The target is a probable chorismate pyruvate-lyase from Pasteurellaceae.

Target sequence: MLDMVKKYRTLLQSAVWQQGATALSSPERDWLLGEQSLTAKLKQHCNLFQVELLQQGWQNELFGNESAVLSADETYWLREVFLYGDQQRWIFARTVIPAQLCQQFPQLLALGNKPLGEFLFEQKFARGKLEWSKMGDLAARRSVFTVQDSGLLVCELFLDDFGYLS

Starting binder sequence: DHISKEEKAEIKAKAKELMKELRESGEPITEERLAKMLDEAAGGRKGPNVLFFTLMAFAKHLDEFTEEQKKAFNENMTKLMLRKMAELAQ

Backbone model:
């Protein structure tokens, strides 16, 4: 059986990222281009919000579309999670953090099952322009969050059980 | 803390040697073993910059590890790094 996480990584690796609202429906604009923290918005749409840590660790290589938007570093902290609403798997989130930024914010290494989005908004990271991609029936968004001269990339893939895009 | 160019070269060379030994040993990758390796590669230095530089020097060689070894390294080094960061905050 194909590993579902491996499938989601492959989708994000092949994603073509676009900007702008013209090609998006009203629900898609609301969720893919909304500036509210995704975590905060998800919590408003369920009674039980959960984070499942899938993988975290140092890795040296990025997807080509990731290296195109991040500053080069010797290595990166990778974090991949599922976000659940009411025990339904809603989001596959992939975050790529250059090592230099982990040195500046070591709390990023200690998140565990805590939502990354809350940390980013509490620390007043500036969100770069939201980009989106559609891959068959699934959609994703990403943005680079910056502080000073450093940035991290957050990608969020909306999964089949997420019913609010349509 | 500042790390000179010469100190960086020393740390990188030692990290390469220690990671090769770890990979080839066949022994479990434990937090205790990684702590010893970190101290040895850093030459006993304790500042946050040298700690992270040394960690990065180790991580550079992970591509040569098996998936099982990478998982053990990342899990145990993460625990170790969090402990050391807490100590530095004191």
């Amino acid at each position: 059986m194909l590993d579902m996480v491996k499938k989601y990584r492959t989708l994000l690796q092949s994603a073509v990222w676009q900007q702008g609202a013209t090609a998006l429906s009203s629900p898609e604009r609301d969720w893919l281009l909304g500036e509210q923290s995704l975590t905060a918005k998800l919590k408003q749409h369920c009674n039980l919000f959960q984070v499942e840590l899938l993988q975290q660790g140092w890795q040296n290589e990025l997807f080509g579309n990731e290296s195109a938007v991040l500053s080069a570093d010797e290595t990166y902290w990778l974090r991949e999670v599922f976000l659940y609403g009411d025990q339904q798997r809603w989001i596959f989130a992939r975050t790529v953090i250059p090592a230099q930024l982990c040195q500046q914010f070591p709390q990023l290494l200690a998140l565990g099952n805590k939502p990354l989005g809350e940390f980013l908004f509490e620390q007043k990271f500036a969100r770069g322009k939201l980009e989106w991609s559609k891959m068959g029936d699934l959609a994703a968004r990403r943005s680079v969050f910056t502080v000073q001269d450093s940035g991290l990339l957050v990608c969020e893939l909306f999964l089949d059980d997420f019913g609010y895009l349509s | 803390d500042h790390i000179s160019k010469e100190e960086k070269a020393e740390i990188k060379a030692k990290a390469k040697e220690l990671m090769k030994e770890l990979r080839e040993s066949g022994e479990p990758i434990t937090e205790e073993r990684l702590a010893k390796m970190l101290d040895e590669a850093a030459g006993g230095r304790k500042g946050p910059n040298v700690l992270f530089f040394t960690l990065m020097a180790f991580a550079k060689h992970l591509d040569e590890f098996t998936e099982e070894q990478k998982k053990a390294f990342n899990e145990n080094m993460t625990k170790l790094m969090l402990r050391k960061m807490a100590e530095l905050a004191q």

All structures and outcomes here are computed predictions, and real binding may differ.

Problem: Binder residue N49, in helix 3, forms a hydrogen bond with the target's Q103. What does N49L do?

Solution: Predicted affinity is essentially unchanged, and the starting design remains the parent, the best design so far on which each edit is made. Leucine cannot form the hydrogen bond and only grazes Q103, which suggests that this bond contributes little.

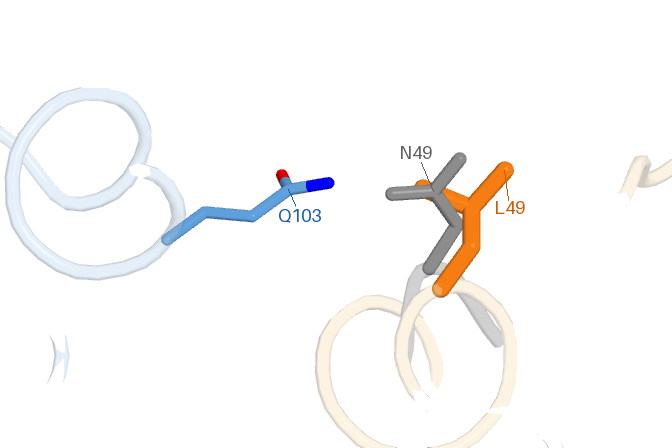
N49L beside target Q103, with the old side chain in gray, the new one in orange and the target in blue. The close-ups each come from a single predicted structure, whose polar contacts are dashed; the text goes by what most predictions agree on, which may be fewer bonds.

Problem: F52, in binder helix 3, rests against C102, Q103 and L109 in a helical part of the target. How does F52W compare?

Solution: Predicted affinity increases, and F52W is carried forward. Tryptophan keeps those contacts, reaches the target's W58 and A99, and hydrogen-bonds to Q103. Its larger ring system probably covers more of this mostly nonpolar surface, while offering an NH donor that phenylalanine lacks.

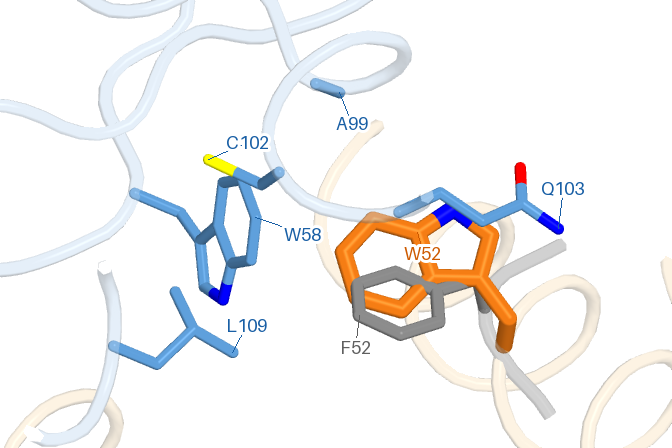
F52W among target residues W58, A99, C102, Q103 and L109.

Problem: N74, in binder helix 4, lies against G57 on a target strand and hydrogen-bonds to the backbone of neighboring W58. What follows from N74I?

Solution: Predicted affinity decreases sharply, so the parent stays. The variant cannot be placed confidently on the target, leaving its contacts unknown. A branched, nonpolar side chain would be unable to supply the hydrogen bond and may fit poorly against the strand.

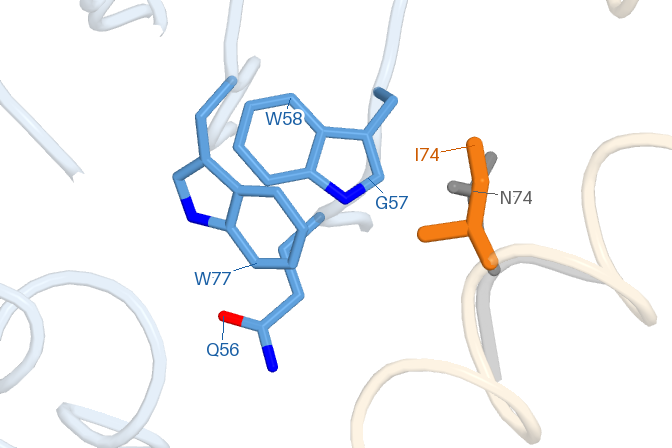
N74I laid onto the parent's pose, with target Q56, G57, W58 and W77.

Problem: N74Y puts an aromatic ring in place of the same binder amide, which meets target G57 and the W58 backbone. What is the effect?

Solution: There is a large decrease in predicted affinity, and the edit is dropped. No reliable binding arrangement emerges. Tyrosine can form hydrogen bonds, but its hydroxyl sits at the end of a bulky ring, probably too far out to stand in for asparagine.

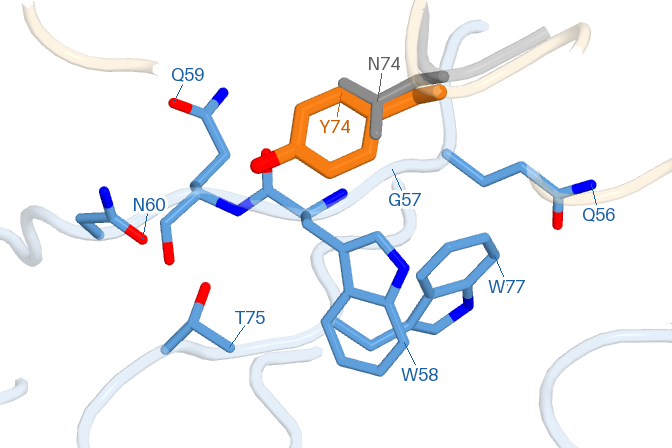
N74Y superimposed on the parent's pose, with target residues including G57, W58, N60 and W77.

Problem: What happens when N74G removes the binder side chain that touches target G57 and bonds to the W58 backbone?

Solution: Predicted affinity again decreases steeply, and N74 is retained. The binder's placement is uncertain here too. Since glycine adds no bulk, crowding alone is unlikely to explain the losses at this position, and asparagine itself appears to contribute.

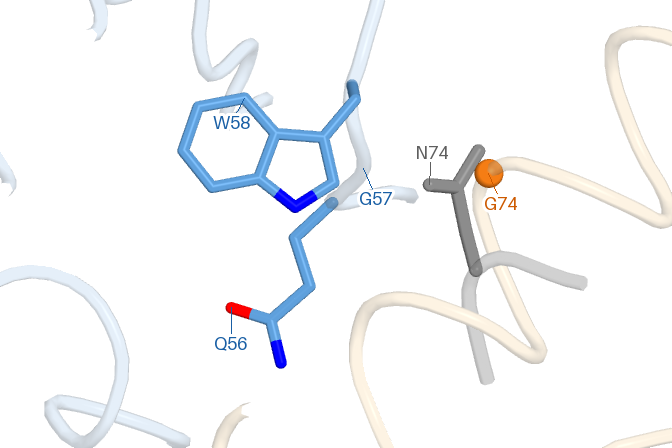
N74G near target Q56, G57 and W58.

Problem: The binder's L62, in helix 3, leans on target W58. How does L62E fare?

Solution: The edit decreases predicted affinity and is not kept. Glutamate still touches W58 and gains a hydrogen bond to its backbone. Elsewhere, however, binder L55 loses target W58, binder M56 loses target T75, and binder A59 loses its backbone hydrogen bond to target N60. Accommodating a charge here may disturb the fit along helix 3.

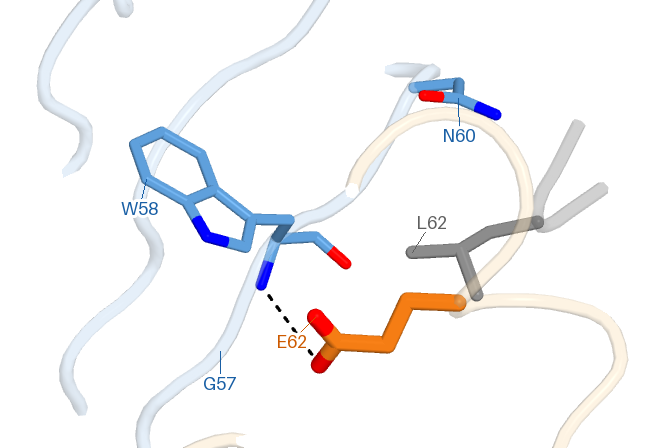
L62E with target G57, W58 and N60.

Problem: L80, in binder helix 4, has no consistent contact with the target. Does L80V make a difference?

Solution: Predicted affinity holds about level, and the parent keeps L80. Valine does not engage the target either, which probably explains the tolerance. The hydrogen bond from binder W52 to target Q103 disappears in this variant, hinting that tryptophan's advantage lies more in its packing.

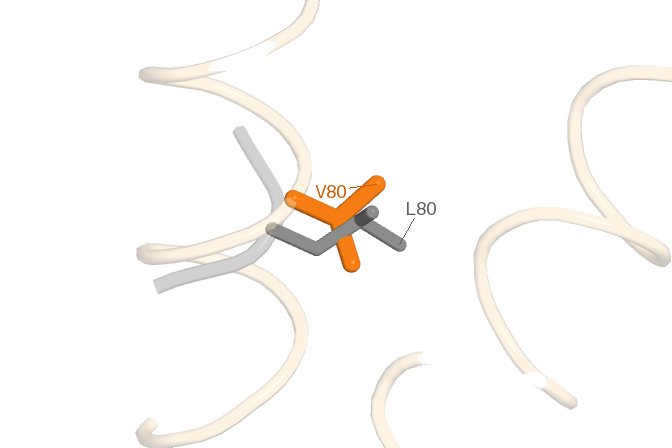
L80V, with no target residue close enough to be drawn.

Problem: N74Q lengthens by one carbon the binder side chain that sits on target G57 and bonds to the W58 backbone. What does this trial show?

Solution: Predicted affinity decreases greatly, and the edit is set aside. Glutamine keeps both interactions and also rests against W58, so the contacts do not explain the loss. Taken with the isoleucine, tyrosine and glycine variants, it suggests that the site needs both the amide and the short reach of asparagine.

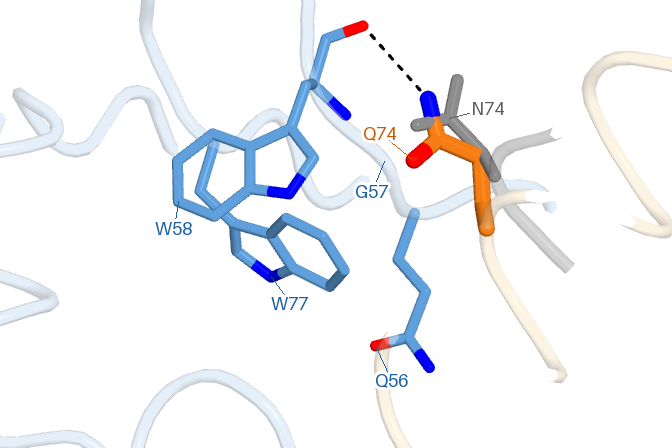
N74Q alongside target Q56, G57, W58 and W77.

Problem: In binder helix 4, L82 nestles against the target's helical residues L109 and A110. What comes of L82A?

Solution: A large decrease in predicted affinity leaves the parent in place. Alanine makes no lasting contact with the target, probably because its methyl group is too short to reach this hydrophobic patch.

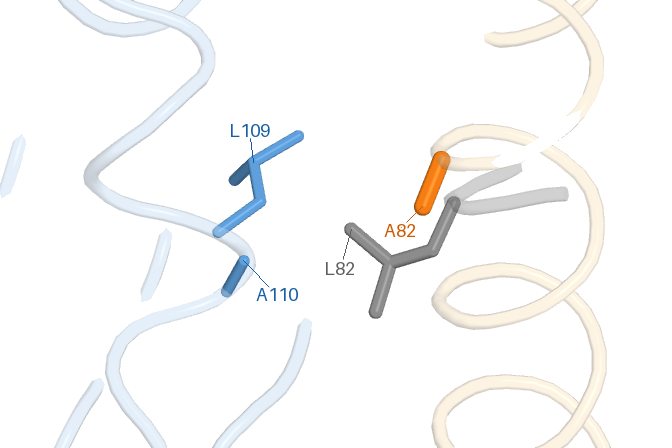
L82A opposite target L109 and A110.

Problem: L82V puts a shorter branched side chain where the binder's leucine meets target L109 and A110. How does it compare with the parent?

Solution: Predicted affinity decreases, though less than with alanine, and L82 stays. Valine touches A110 but loses L109, consistent with a side chain that covers only part of the patch.

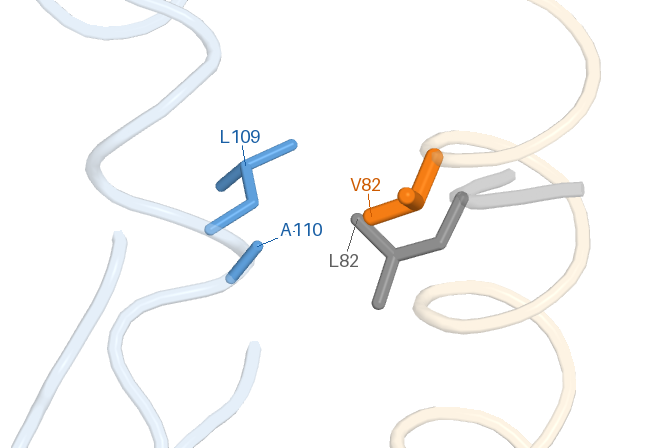
L82V with target L109 and A110.

Problem: T78, also in binder helix 4, sits against W77 on a target strand. What is the result of T78D?

Solution: Predicted affinity decreases markedly, so T78 is kept. The modelled complex is too uncertain for its contacts to be read. One plausible reason is that aspartate lacks threonine's methyl group and brings a charge that is costly to bury against an aromatic ring.

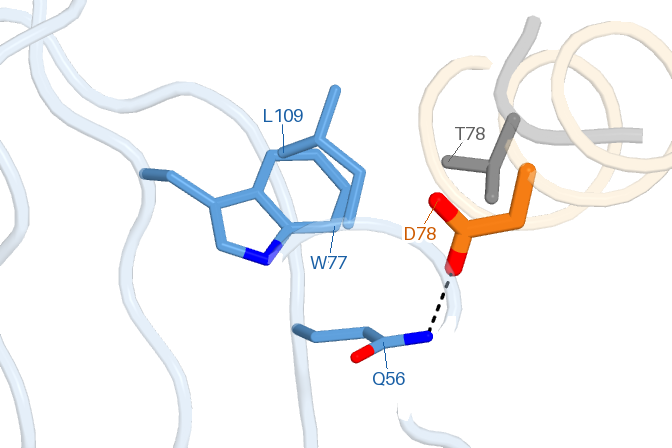
T78D near target Q56, W77 and L109.

Problem: The binder's L82 contacts target L109 and A110. What happens with the larger, aromatic side chain of L82F?

Solution: The result is a decrease in predicted affinity, and the parent is unchanged. Phenylalanine touches the same residues, so the contacts alone give no reason. Its flat, rigid ring may match the patch less well than leucine does.

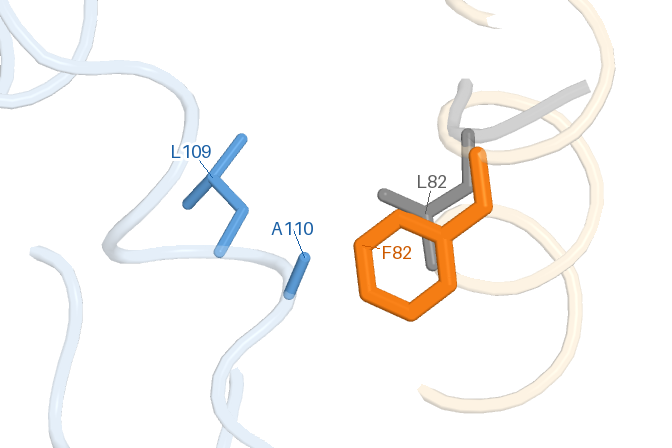
L82F beside target L109 and A110.

Problem: A59, in binder helix 3, touches target W58 and makes a backbone hydrogen bond to N60 in a target loop. What does A59V bring?

Solution: This edit increases predicted affinity and joins F52W in the parent. Valine preserves both interactions and also reaches target T75, although binder L62 loses contact with W58. The added methyl groups probably fill space that alanine leaves open.

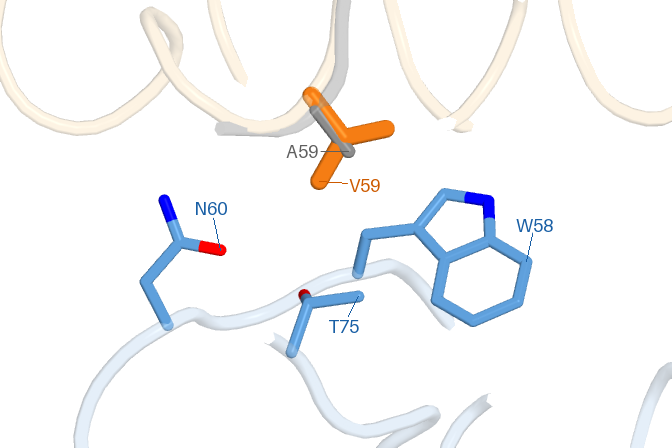
A59V among target W58, N60 and T75.

Problem: With V59 in the parent, binder L82 still lies against target L109 and A110. How does L82F fare in this setting?

Solution: Once more predicted affinity decreases, and leucine is retained. The ring contacts target P106 as well as L109 and A110, but binder T78 parts from target W77. The extra bulk may come at the expense of nearby packing, so touching more residues need not mean a better fit.

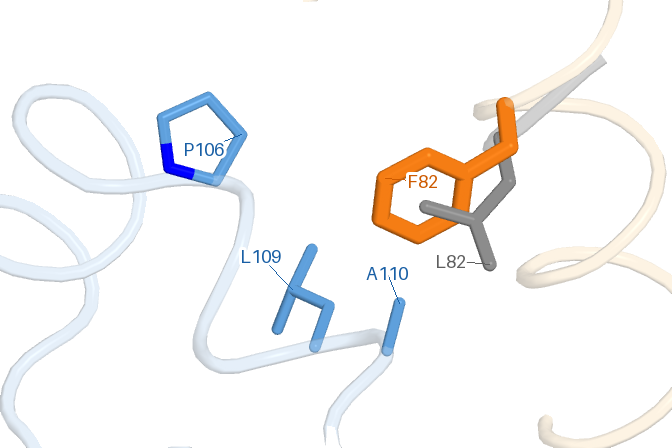
L82F with target P106, L109 and A110.

Problem: M81, in binder helix 4, makes no sustained contact with the target. What is the effect of M81Y?

Solution: An increase in predicted affinity makes this variant the parent. Tyrosine settles against target L109, while the contacts of binder L55 with target W58 and binder M85 with target P106 fade. Covering the nonpolar L109 with a ring seems to outweigh those losses.

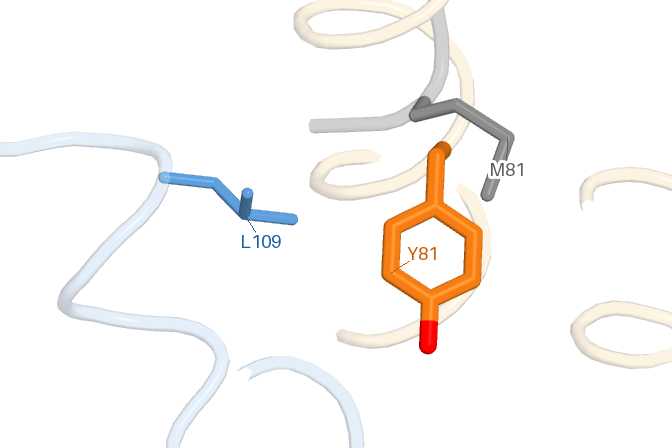
M81Y next to target L109.

Problem: L55, in binder helix 3, now only brushes target W58. Where does L55V leave the design?

Solution: Predicted affinity stays about the same, and the edit is not carried forward. Valine has no persistent target contact, and binder M56 loses touch with target T75. Position 55 appears to add little to the interface in this parent.

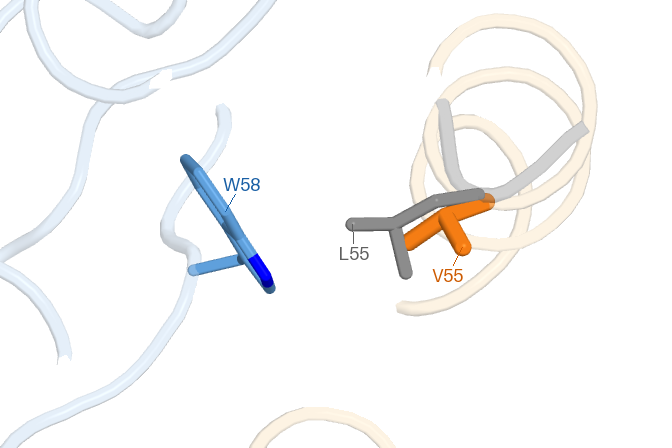
L55V near target W58.

Problem: W52, in binder helix 3, lies against target W58, A99, C102 and Q103, and hydrogen-bonds to Q103. What does W52R do?

Solution: Predicted affinity decreases, so W52 remains. Arginine forms a salt bridge with target E74 and touches A99 and Q100, and the binder shifts. Binder L55 gains contact with target W58 and T75, and binder M56 trades its W58 contact for a backbone hydrogen bond to target N60. Meanwhile, binder V59 loses T75 and binder D63 loses its hydrogen bond to N60. The new interactions apparently cannot replace the broad aromatic packing.

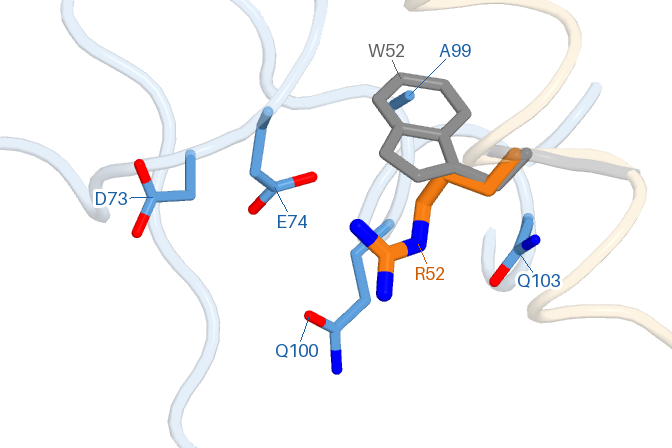
W52R with the parent laid onto the new pose, showing target D73, E74, A99, Q100 and Q103.

The best design of the series carries F52W, A59V and M81Y. Its predicted affinity is far higher than that of the starting design, and its interface is modelled with confidence.

Final binder sequence: DHISKEEKAEIKAKAKELMKELRESGEPITEERLAKMLDEAAGGRKGPNVLWFTLMAFVKHLDEFTEEQKKAFNENMTKLYLRKMAELAQ

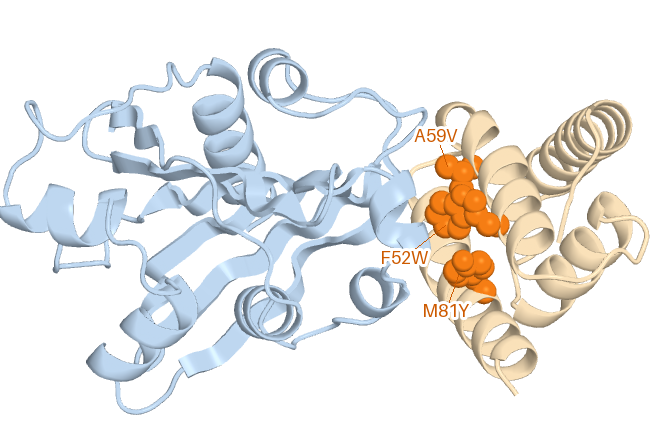
The whole final complex, with the target in pale blue, the binder in pale orange and the side chains that differ from the start as orange spheres.

For this target, the predictions favor closely fitted, largely nonpolar packing from binder helices 3 and 4, together with a precisely placed amide. In helix 3, they favor tryptophan at 52, spanning target W58, A99, C102 and Q103, and valine at 59, against target W58 and T75. Binder M56 shares that second patch and binder D63 hydrogen-bonds to target N60, though no trial tests either position.

In helix 4, the preference is for asparagine at 74, bonded to the target's W58 backbone, and threonine at 78, against target W77 and L109. Tyrosine at 81 adds cover over L109, and leucine at 82 suits target P106, L109 and A110 better than the smaller or aromatic side chains tried. Binder positions 49, 55 and 80 tolerate the edits made there without gain. The predictions argue against replacing N74, even with glutamine, against resizing L82, and against introducing arginine at 52, glutamate at 62 or aspartate at 78, even where the charged group gains a salt bridge or hydrogen bond.